# Designing a nanobody against phosphoinositide-3-kinase regulatory subunit 4

The starting design is a nanobody that sits across a largely helical, acidic surface of phosphoinositide-3-kinase regulatory subunit 4 from Fluviicola, possibly a single domain of that protein.

Target sequence: MTTHIQTIYTEDKTPFADTVNSWLEGLGFHVLPFQENDELTEKIDAVVIFHDNHNFDKRTAELRDLFEIHQAPIHKIDLSGTMNVALSHLSLFFDRTKCKDVLFIGSEGIKDHPKMDFFKEKWNL

Starting design: QVQLQESGGGLVQAGGSLRLSCAASGTISGIRYTGWYRQAPGKEREFVAAIRSGGKTYYADSVKGRFTISRDNAKNTVYLQMNSLKPEDTAVYYCAVLRLDSETNRLDRYWGQGTQVTVSS

This is the structural model for those sequences.
């Protein structure tokens, strides 16, 4: 189990957040809304991005670019890929980075992606 | 919307210097980051340098110590001073901004058309 994470942020008022907030809270994480401001942007020390085959919508790409500028570690979960690998790689990412304040984002359509439910059901710290 | 006009590209010998300029016009209130990206043939576009509205600067590891980004607020222009140029710096350089849209409270990205930098050995 990863014990370093203090807060998971999801982008306020998005369909992706609606899909993952209760899942993450059910796993025991403290979940807060992310709204862009300098203080929160500086606080985020890792980013997790759910996507399908590198199809990033405009908003997800803009956030990736923002955190790339800040040189935060970014982990991308490709739902078109092998799910057992995706599950283990996320846990490894948290263990390696020892991140405390993590932003979760997802491209448009991820909320309805058939493998998103599989990921949510199977991923366990 | 934001319009970006790049200039200053060209051909230079290895070890030489160039200065790129990016002039912003249009709806420039709310620009939070202005930066440079580059794309070499057959490669993905990569981050080079950025300056935040408060003046903080960010650099890719490959250019630290050689490139300097700066801003002239009166002219709404950002500069990239490129020193000690290497053949691997050859690329089309794109200016980009991230602008805060006050209606959505989100950053929107705008691109320039690019300027060619060619470094000969």
């Amino acid at each position: 189990m990863t014990t370093h994470i203090q807060t998971i942020y999801t982008e306020d008022k998005t369909p992706f957040a609606d899909t993952v907030n209760s899942w993450l809270e059910g796993l025991g994480f403290h979940v807060l809304p992310f709204q862009e401001n300098d203080e929160l942007t500086e606080k985020i020390d890792a980013v997790v991005i759910f996507h399908d085959n590198h199809n990033f919508d405009k908003r997800t790409a803009e956030l990736r670019d923002l955190f790339e500028i800040h040189q935060a570690p970014i982990h991308k979960i490709d739902l078109s890929g092998t799910m057992n690998v995706a599950l283990s790689h996320l846990s490894l990412f948290f263990d390696r980075t020892k991140c405390k304040d993590v932003l979760f984002i997802g491209s448009e359509g991820i909320k309805d992606h058939p493998k998103m439910d599989f990921f949510k059901e199977k991923w366990n710290l | 919307q934001v319009q970006l006009q790049e200039s200053g590209g060209g051909l230079v010998q290895a070890g030489g210097s160039l200065r790129l300029s990016c002039a912003a016009s249009g709806t420039i209130s709310g620009i939070r980051y202005t930066g440079w990206y580059r794309q070499a043939p057959g490669k993905e576009r990569e981050f080079v340098a950025a300056i935040r509205s408060g003046g903080k600067t960010y650099y890719a590891d490959s250019v630290k110590g050689r490139f300097t980004i700066s801003r002239d607020n009166a002219k709404n222009t950002v500069y990239l001073q490129m020193n000690s140029l290497k053949p691997e710096d050859t690329a089309v350089y794109y200016c980009a901004v991230l602008r805060l849209d006050s209606e959505t409270n989100r950053l929107d990205r705008y691109w320039g058309q690019g300027t060619q930098v060619t470094v000969s050995s």

Numbering runs sequentially along each chain, not by an antibody scheme. The binder's Tyr33, Phe47, Ala50, Tyr58, Leu98 and Leu107 cover a patch formed by target Leu66, Ile69 and His70. Around it, binder Arg32, Arg52, Lys56, Arg106 and Arg109 pair with acidic side chains.

All structures and effects here are model predictions, untested by experiment. Each design carries substitutions in the binder and is compared with the reference, the best design so far.

## 1. Y58W and Y59F

In CDR2, Tyr58 rests on target Ile69 and His70, while Tyr59 grazes target Gln71. What do Y58W and Y59F do?

Result: The predicted effect is positive, and this design becomes the reference. Trp58 keeps the same partners, perhaps covering them more fully with its larger ring. The Phe59 backbone hydrogen-bonds to Gln71, and binder Arg52 now lies against target Asp38.

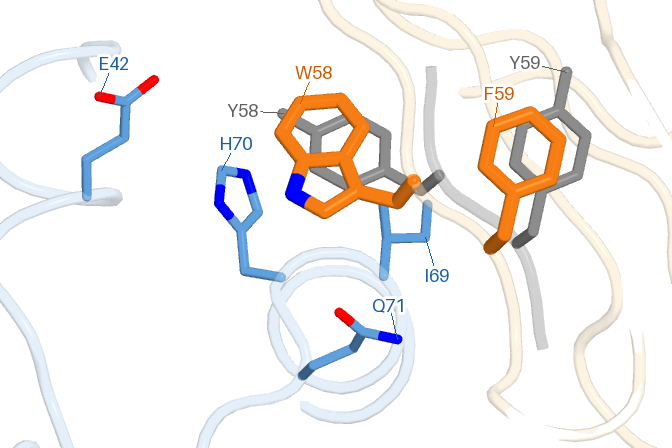
Y58W and Y59F near target Ile69, His70 and Gln71, with old side chains gray, new ones orange and target residues blue. The close-ups each come from a single predicted structure, whose polar contacts are dashed; the text goes by what most predictions agree on, which may be fewer bonds.

## 2. A50V and R52K

Also in CDR2, Ala50 touches target Ile69, and Arg52 contacts Asp38 and forms a salt bridge with Glu42. How do A50V and R52K fare?

Result: The calculation strongly disfavors them. Val50 still meets Ile69, but Lys52 pairs with Asp38 instead of Glu42, and binder Leu98 loses target Leu66. Valine may crowd the patch, or lysine may poorly replace arginine's broad charged group.

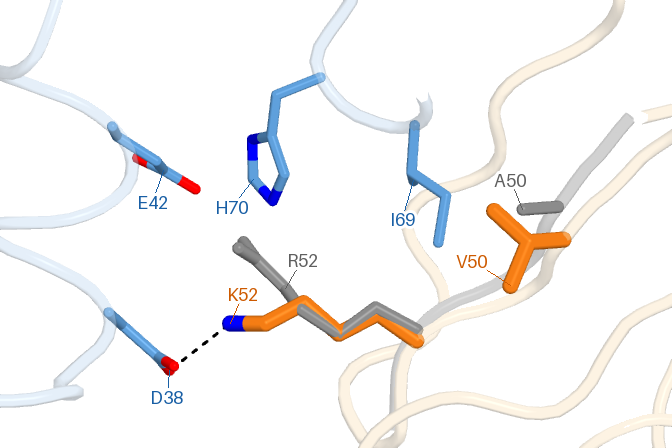
A50V and R52K near target Asp38, Glu42 and Ile69.

## 3. R52A and R106K

Arg52 pairs with target Glu42. In CDR3, Arg106 pairs with target Glu11 and lies against Arg59, despite their like charges. What follows from R52A and R106K?

Result: They are expected to reduce affinity sharply. No reliable binding arrangement emerges. Alanine cannot form a salt bridge, and lysine may not reach Glu11.

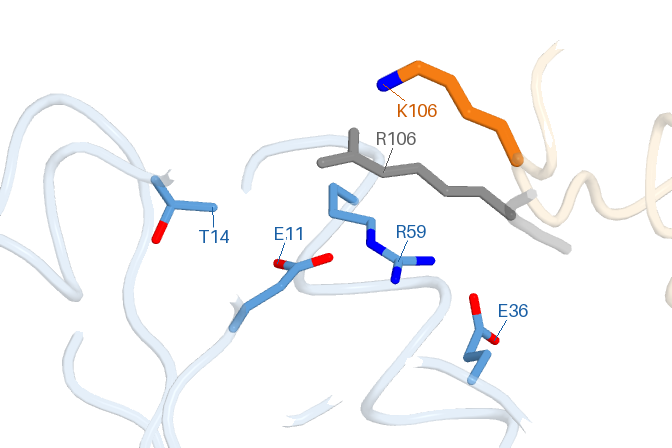
R106K laid onto the earlier design's pose, near target Glu11 and Arg59.

## 4. N105G and R106Y

Asn105 in CDR3 brushes target Glu36, and Arg106 contacts Glu11 and Arg59. What is the effect of N105G and R106Y?

Result: The predicted effect is negative. Gly105 remains peripheral, and Tyr106 keeps the Arg59 contact. Losing the Glu11 salt bridge is the likely cost.

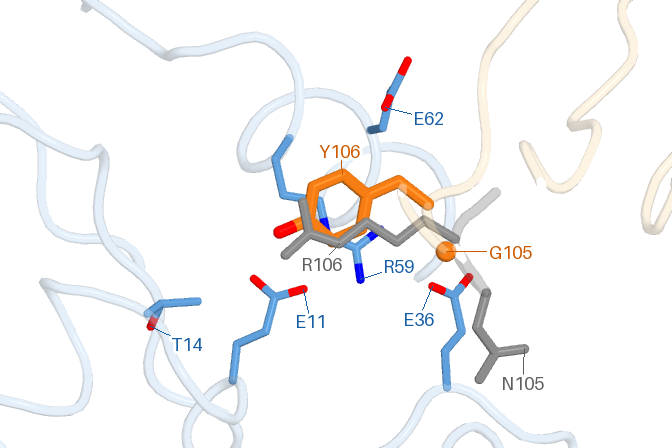
N105G and R106Y near target Glu11, Glu36 and Arg59.

## 5. N105Y and R106D

How does the design respond when N105Y and R106D replace the same residues, beside target Glu36, Glu11 and Arg59?

Result: It is heavily disfavored by the calculation. The binder takes a different pose, with a Tyr105 backbone hydrogen bond to target Arg64 and Asp106 paired with target Lys76. Repulsion from Glu11 may contribute to the move.

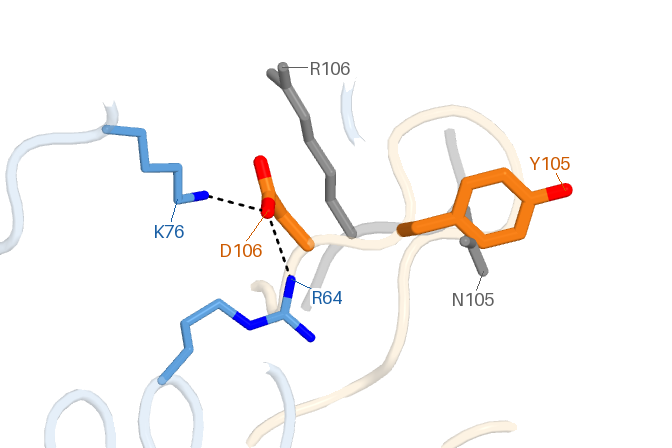
N105Y and R106D near target Arg64 and Lys76, with the old binder laid onto the new pose.

## 6. F59Y and L98F

The Phe59 backbone bonds to target Gln71, and Leu98 in CDR3 touches target Leu66. What happens with F59Y, which restores the original tyrosine, and L98F?

Result: The pair is expected to enhance affinity greatly and is carried forward as the reference. Tyr59 keeps the backbone bond, while Phe98 spans target Asp65, Leu66 and Ile69. In the binder's framework, Tyr37 now packs against Asp65 and hydrogen-bonds to its backbone, and Phe47 reaches target Glu68. The ring at 98 plausibly fills out the interface, though neither substitution is tested alone.

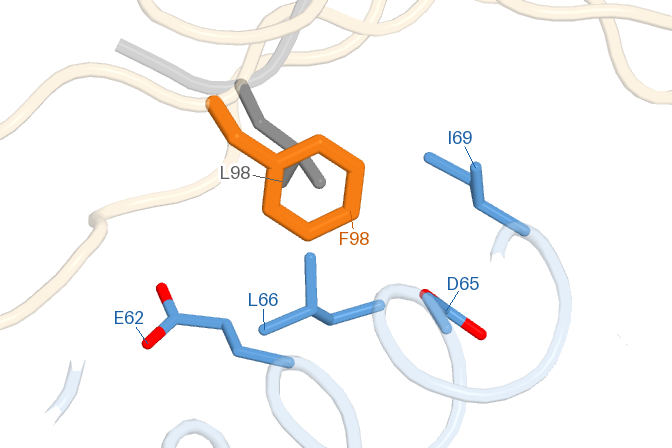
L98F near target Asp65, Leu66 and Ile69.

## 7. K56H and R106F

Lys56 in CDR2 pairs with target Glu42, while Arg106 contacts Glu11, Glu36 and Arg59. What do K56H and R106F bring?

Result: Predicted affinity falls. His56 finds no stable partner, Phe106 retains only Arg59, and binder Arg52 loses a salt bridge to target Asp38. These largely uncharged rings seem poor matches for acidic neighbors.

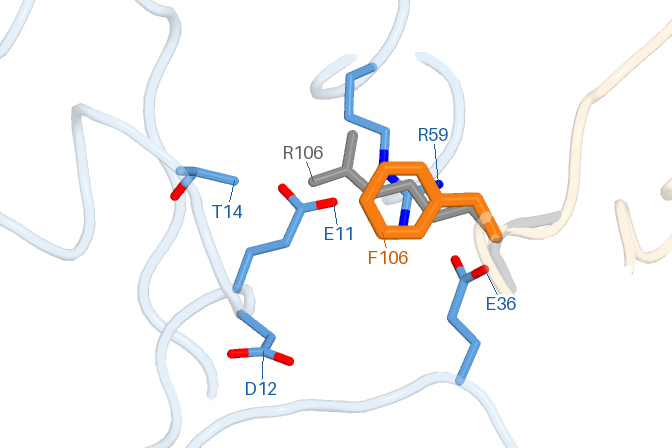
R106F near target Glu11, Glu36 and Arg59.

## 8. Y33F and L107R

Tyr33 in CDR1 covers target Leu66, Ile69 and His70, hydrogen-bonding to the last. Leu107 in CDR3 touches Leu66 and bonds through its backbone to target Glu36. How do Y33F and L107R compare?

Result: The predicted effect is strongly negative, and the model cannot place the binder with confidence. Removing the tyrosine hydroxyl or putting a charge beside Leu66 could each be responsible.

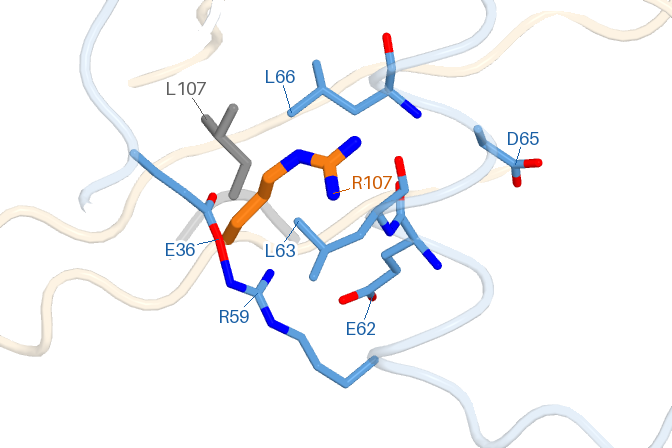
L107R laid onto the earlier design's pose, near target Glu36 and Leu66.

## 9. D108E and R109H

In CDR3, Asp108 sits near the like-charged target Glu62. Arg109 contacts Glu62 and forms a salt bridge with target Asp65. What do D108E and R109H change?

Result: They are expected to reduce affinity. Glu108 only skims Glu62. His109 keeps a backbone bond to Glu62 and touches target Ala61, but offers Asp65 just a hydrogen bond, probably a weaker link. Binder Arg45 also loses a salt bridge to target Glu68.

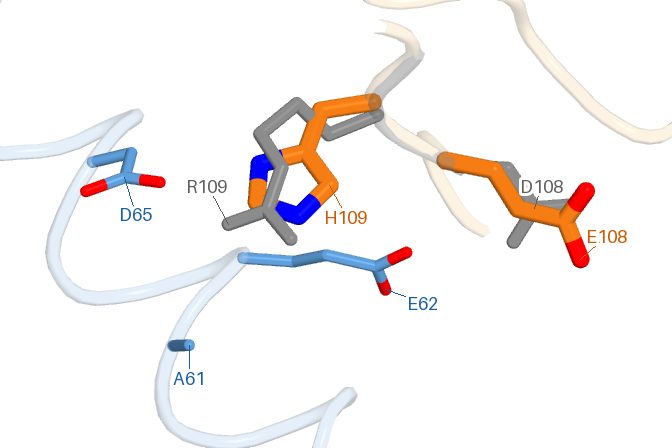
D108E and R109H near target Ala61, Glu62 and Asp65.

## 10. Y33I and F98W

Tyr33 and Phe98 share target Leu66 and Ile69, and also reach His70 and Asp65, respectively. What comes of Y33I and F98W?

Result: The calculation disfavors this design by a wide margin. Ile33 makes only glancing contacts and cannot hydrogen-bond to His70. Trp98 keeps its partners, but its bulk may explain why binder Tyr37 loses Asp65.

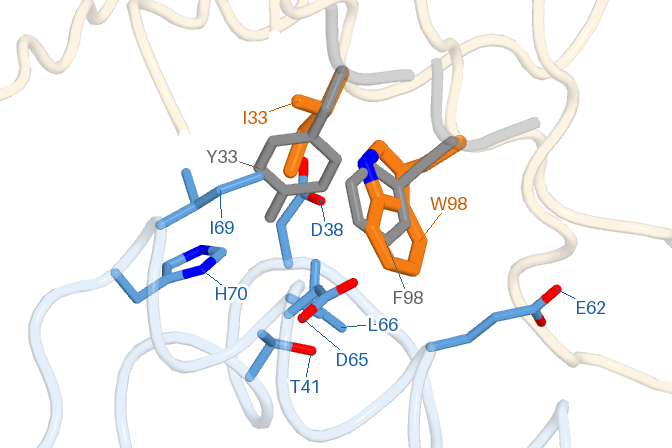
Y33I and F98W near target Asp65, Leu66, Ile69 and His70.

## 11. W58F and R109G

Trp58 lies on target Ile69 and His70, and Arg109 engages Glu62 and Asp65. How does a design with W58F and R109G perform?

Result: Its predicted affinity is lower. Phe58 keeps both partners, but Gly109 retains only the backbone bond to Glu62, and the binder's Arg45 again loses Glu68. The missing salt bridges are a likely cause.

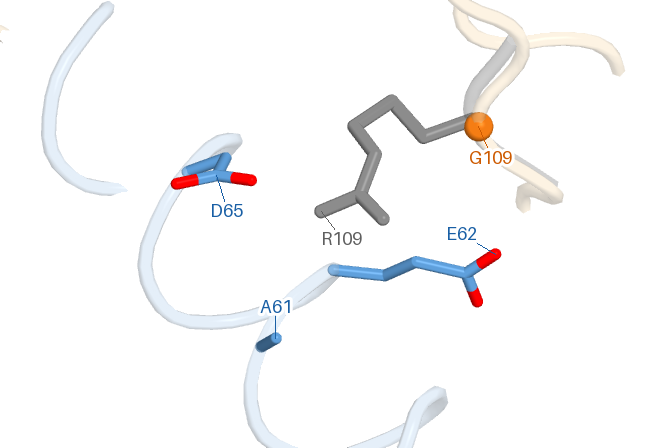
R109G near target Ala61, Glu62 and Asp65.

## 12. R32K and R52T

Arg32 in CDR1 pairs with target Asp38, and Arg52 with both Asp38 and Glu42. What results from R32K and R52T?

Result: The calculation disfavors the pair. Lys32 preserves its salt bridge, whereas Thr52 has no lasting target contact. Threonine is probably too short, and lacks the charge, to serve here.

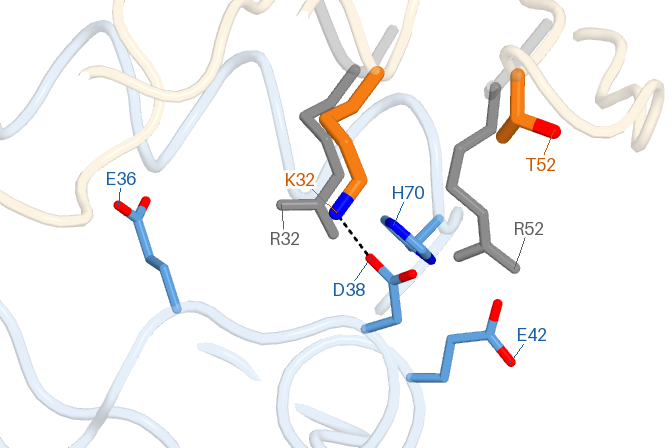
R32K and R52T near target Asp38 and Glu42.

## 13. F98S and L107I

Phe98 and Leu107 both pack against target Leu66, with Phe98 extending to Asp65 and Ile69. What is predicted for F98S and L107I?

Result: A large loss of affinity is expected, and the binder's placement becomes uncertain. Serine probably leaves a gap over the hydrophobic patch, and isoleucine's branching may also fit poorly.

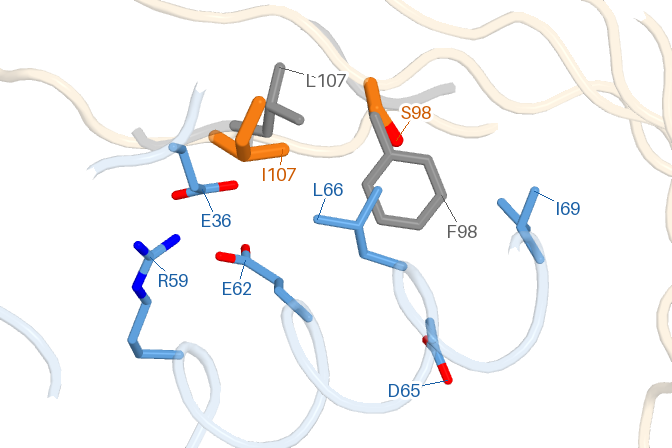
F98S and L107I near target Asp65, Leu66 and Ile69.

## 14. Y33L and F98M

The rings of Tyr33 and Phe98 together cover target Asp65, Leu66, Ile69 and His70. How do Y33L and F98M affect the design?

Result: The predicted effect is markedly negative, and the pose shifts. Leu33 reaches only Ile69, Met98 loses Ile69, and binder Tyr37 leaves Asp65, although Arg52 gains a salt bridge to target Glu36. Hydrophobicity alone seems insufficient without the rings' shape or the tyrosine hydroxyl.

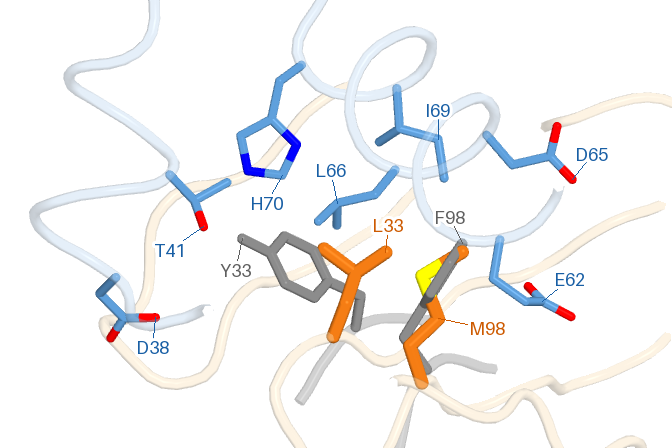
Y33L and F98M near target Asp65, Leu66, Ile69 and His70.

## 15. R32S and L107F

Arg32 pairs with target Asp38, while Leu107 meets Glu36 and Leu66. What do R32S and L107F do?

Result: They are expected to reduce affinity substantially. Ser32 hydrogen-bonds to Asp38, but neither it nor binder Arg52 forms a salt bridge there. Phe107 keeps its partners and adds a backbone bond to target Arg59. The lost charge pairs may outweigh such gains, though the contacts do not fully explain so large a drop.

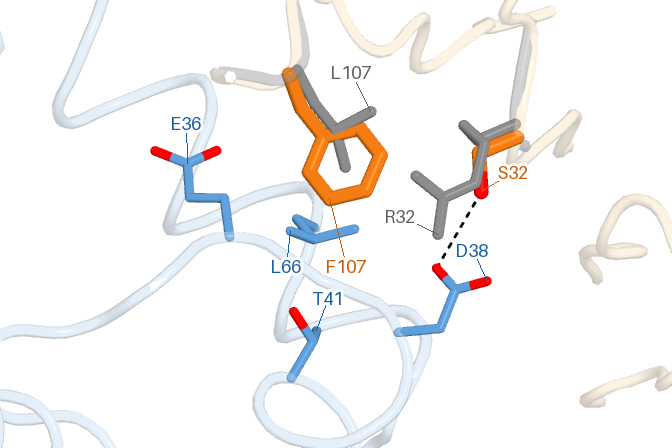
R32S and L107F near target Glu36, Asp38 and Leu66.

## The final design and what the target wants

The best design overall is design 6, which differs from the start by Y58W and L98F. The calculation strongly favors it over the start and models its interface confidently.

Final design: QVQLQESGGGLVQAGGSLRLSCAASGTISGIRYTGWYRQAPGKEREFVAAIRSGGKTWYADSVKGRFTISRDNAKNTVYLQMNSLKPEDTAVYYCAVFRLDSETNRLDRYWGQGTQVTVSS

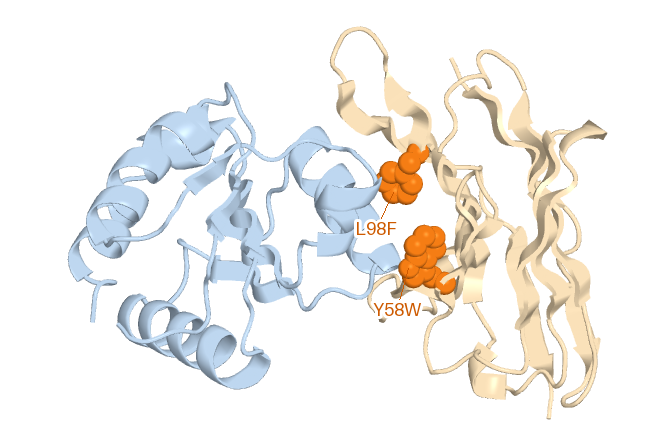
The final complex, with the target pale blue, the binder pale orange and side chains that differ from the start as orange spheres.

The predictions favor aromatic cover for target Leu66, Ile69 and His70. In the binder, that means Trp58, Phe98 and Tyr33 with its hydrogen bond, supported by Ala50, Leu107 and framework Tyr37 and Phe47.

Around this patch they favor long, positively charged side chains. Binder Arg32, Arg52 and Lys56 serve target Asp38 and Glu42, Arg106 serves Glu11, and Arg45 and Arg109 serve Asp65, with Arg45 also reaching Glu68.

The calculations argue against removing or reversing these charges, replacing Tyr33 or Leu107, or exchanging Phe98 for a smaller or bulkier residue. Because the substitutions come in pairs, each single-position preference remains an inference.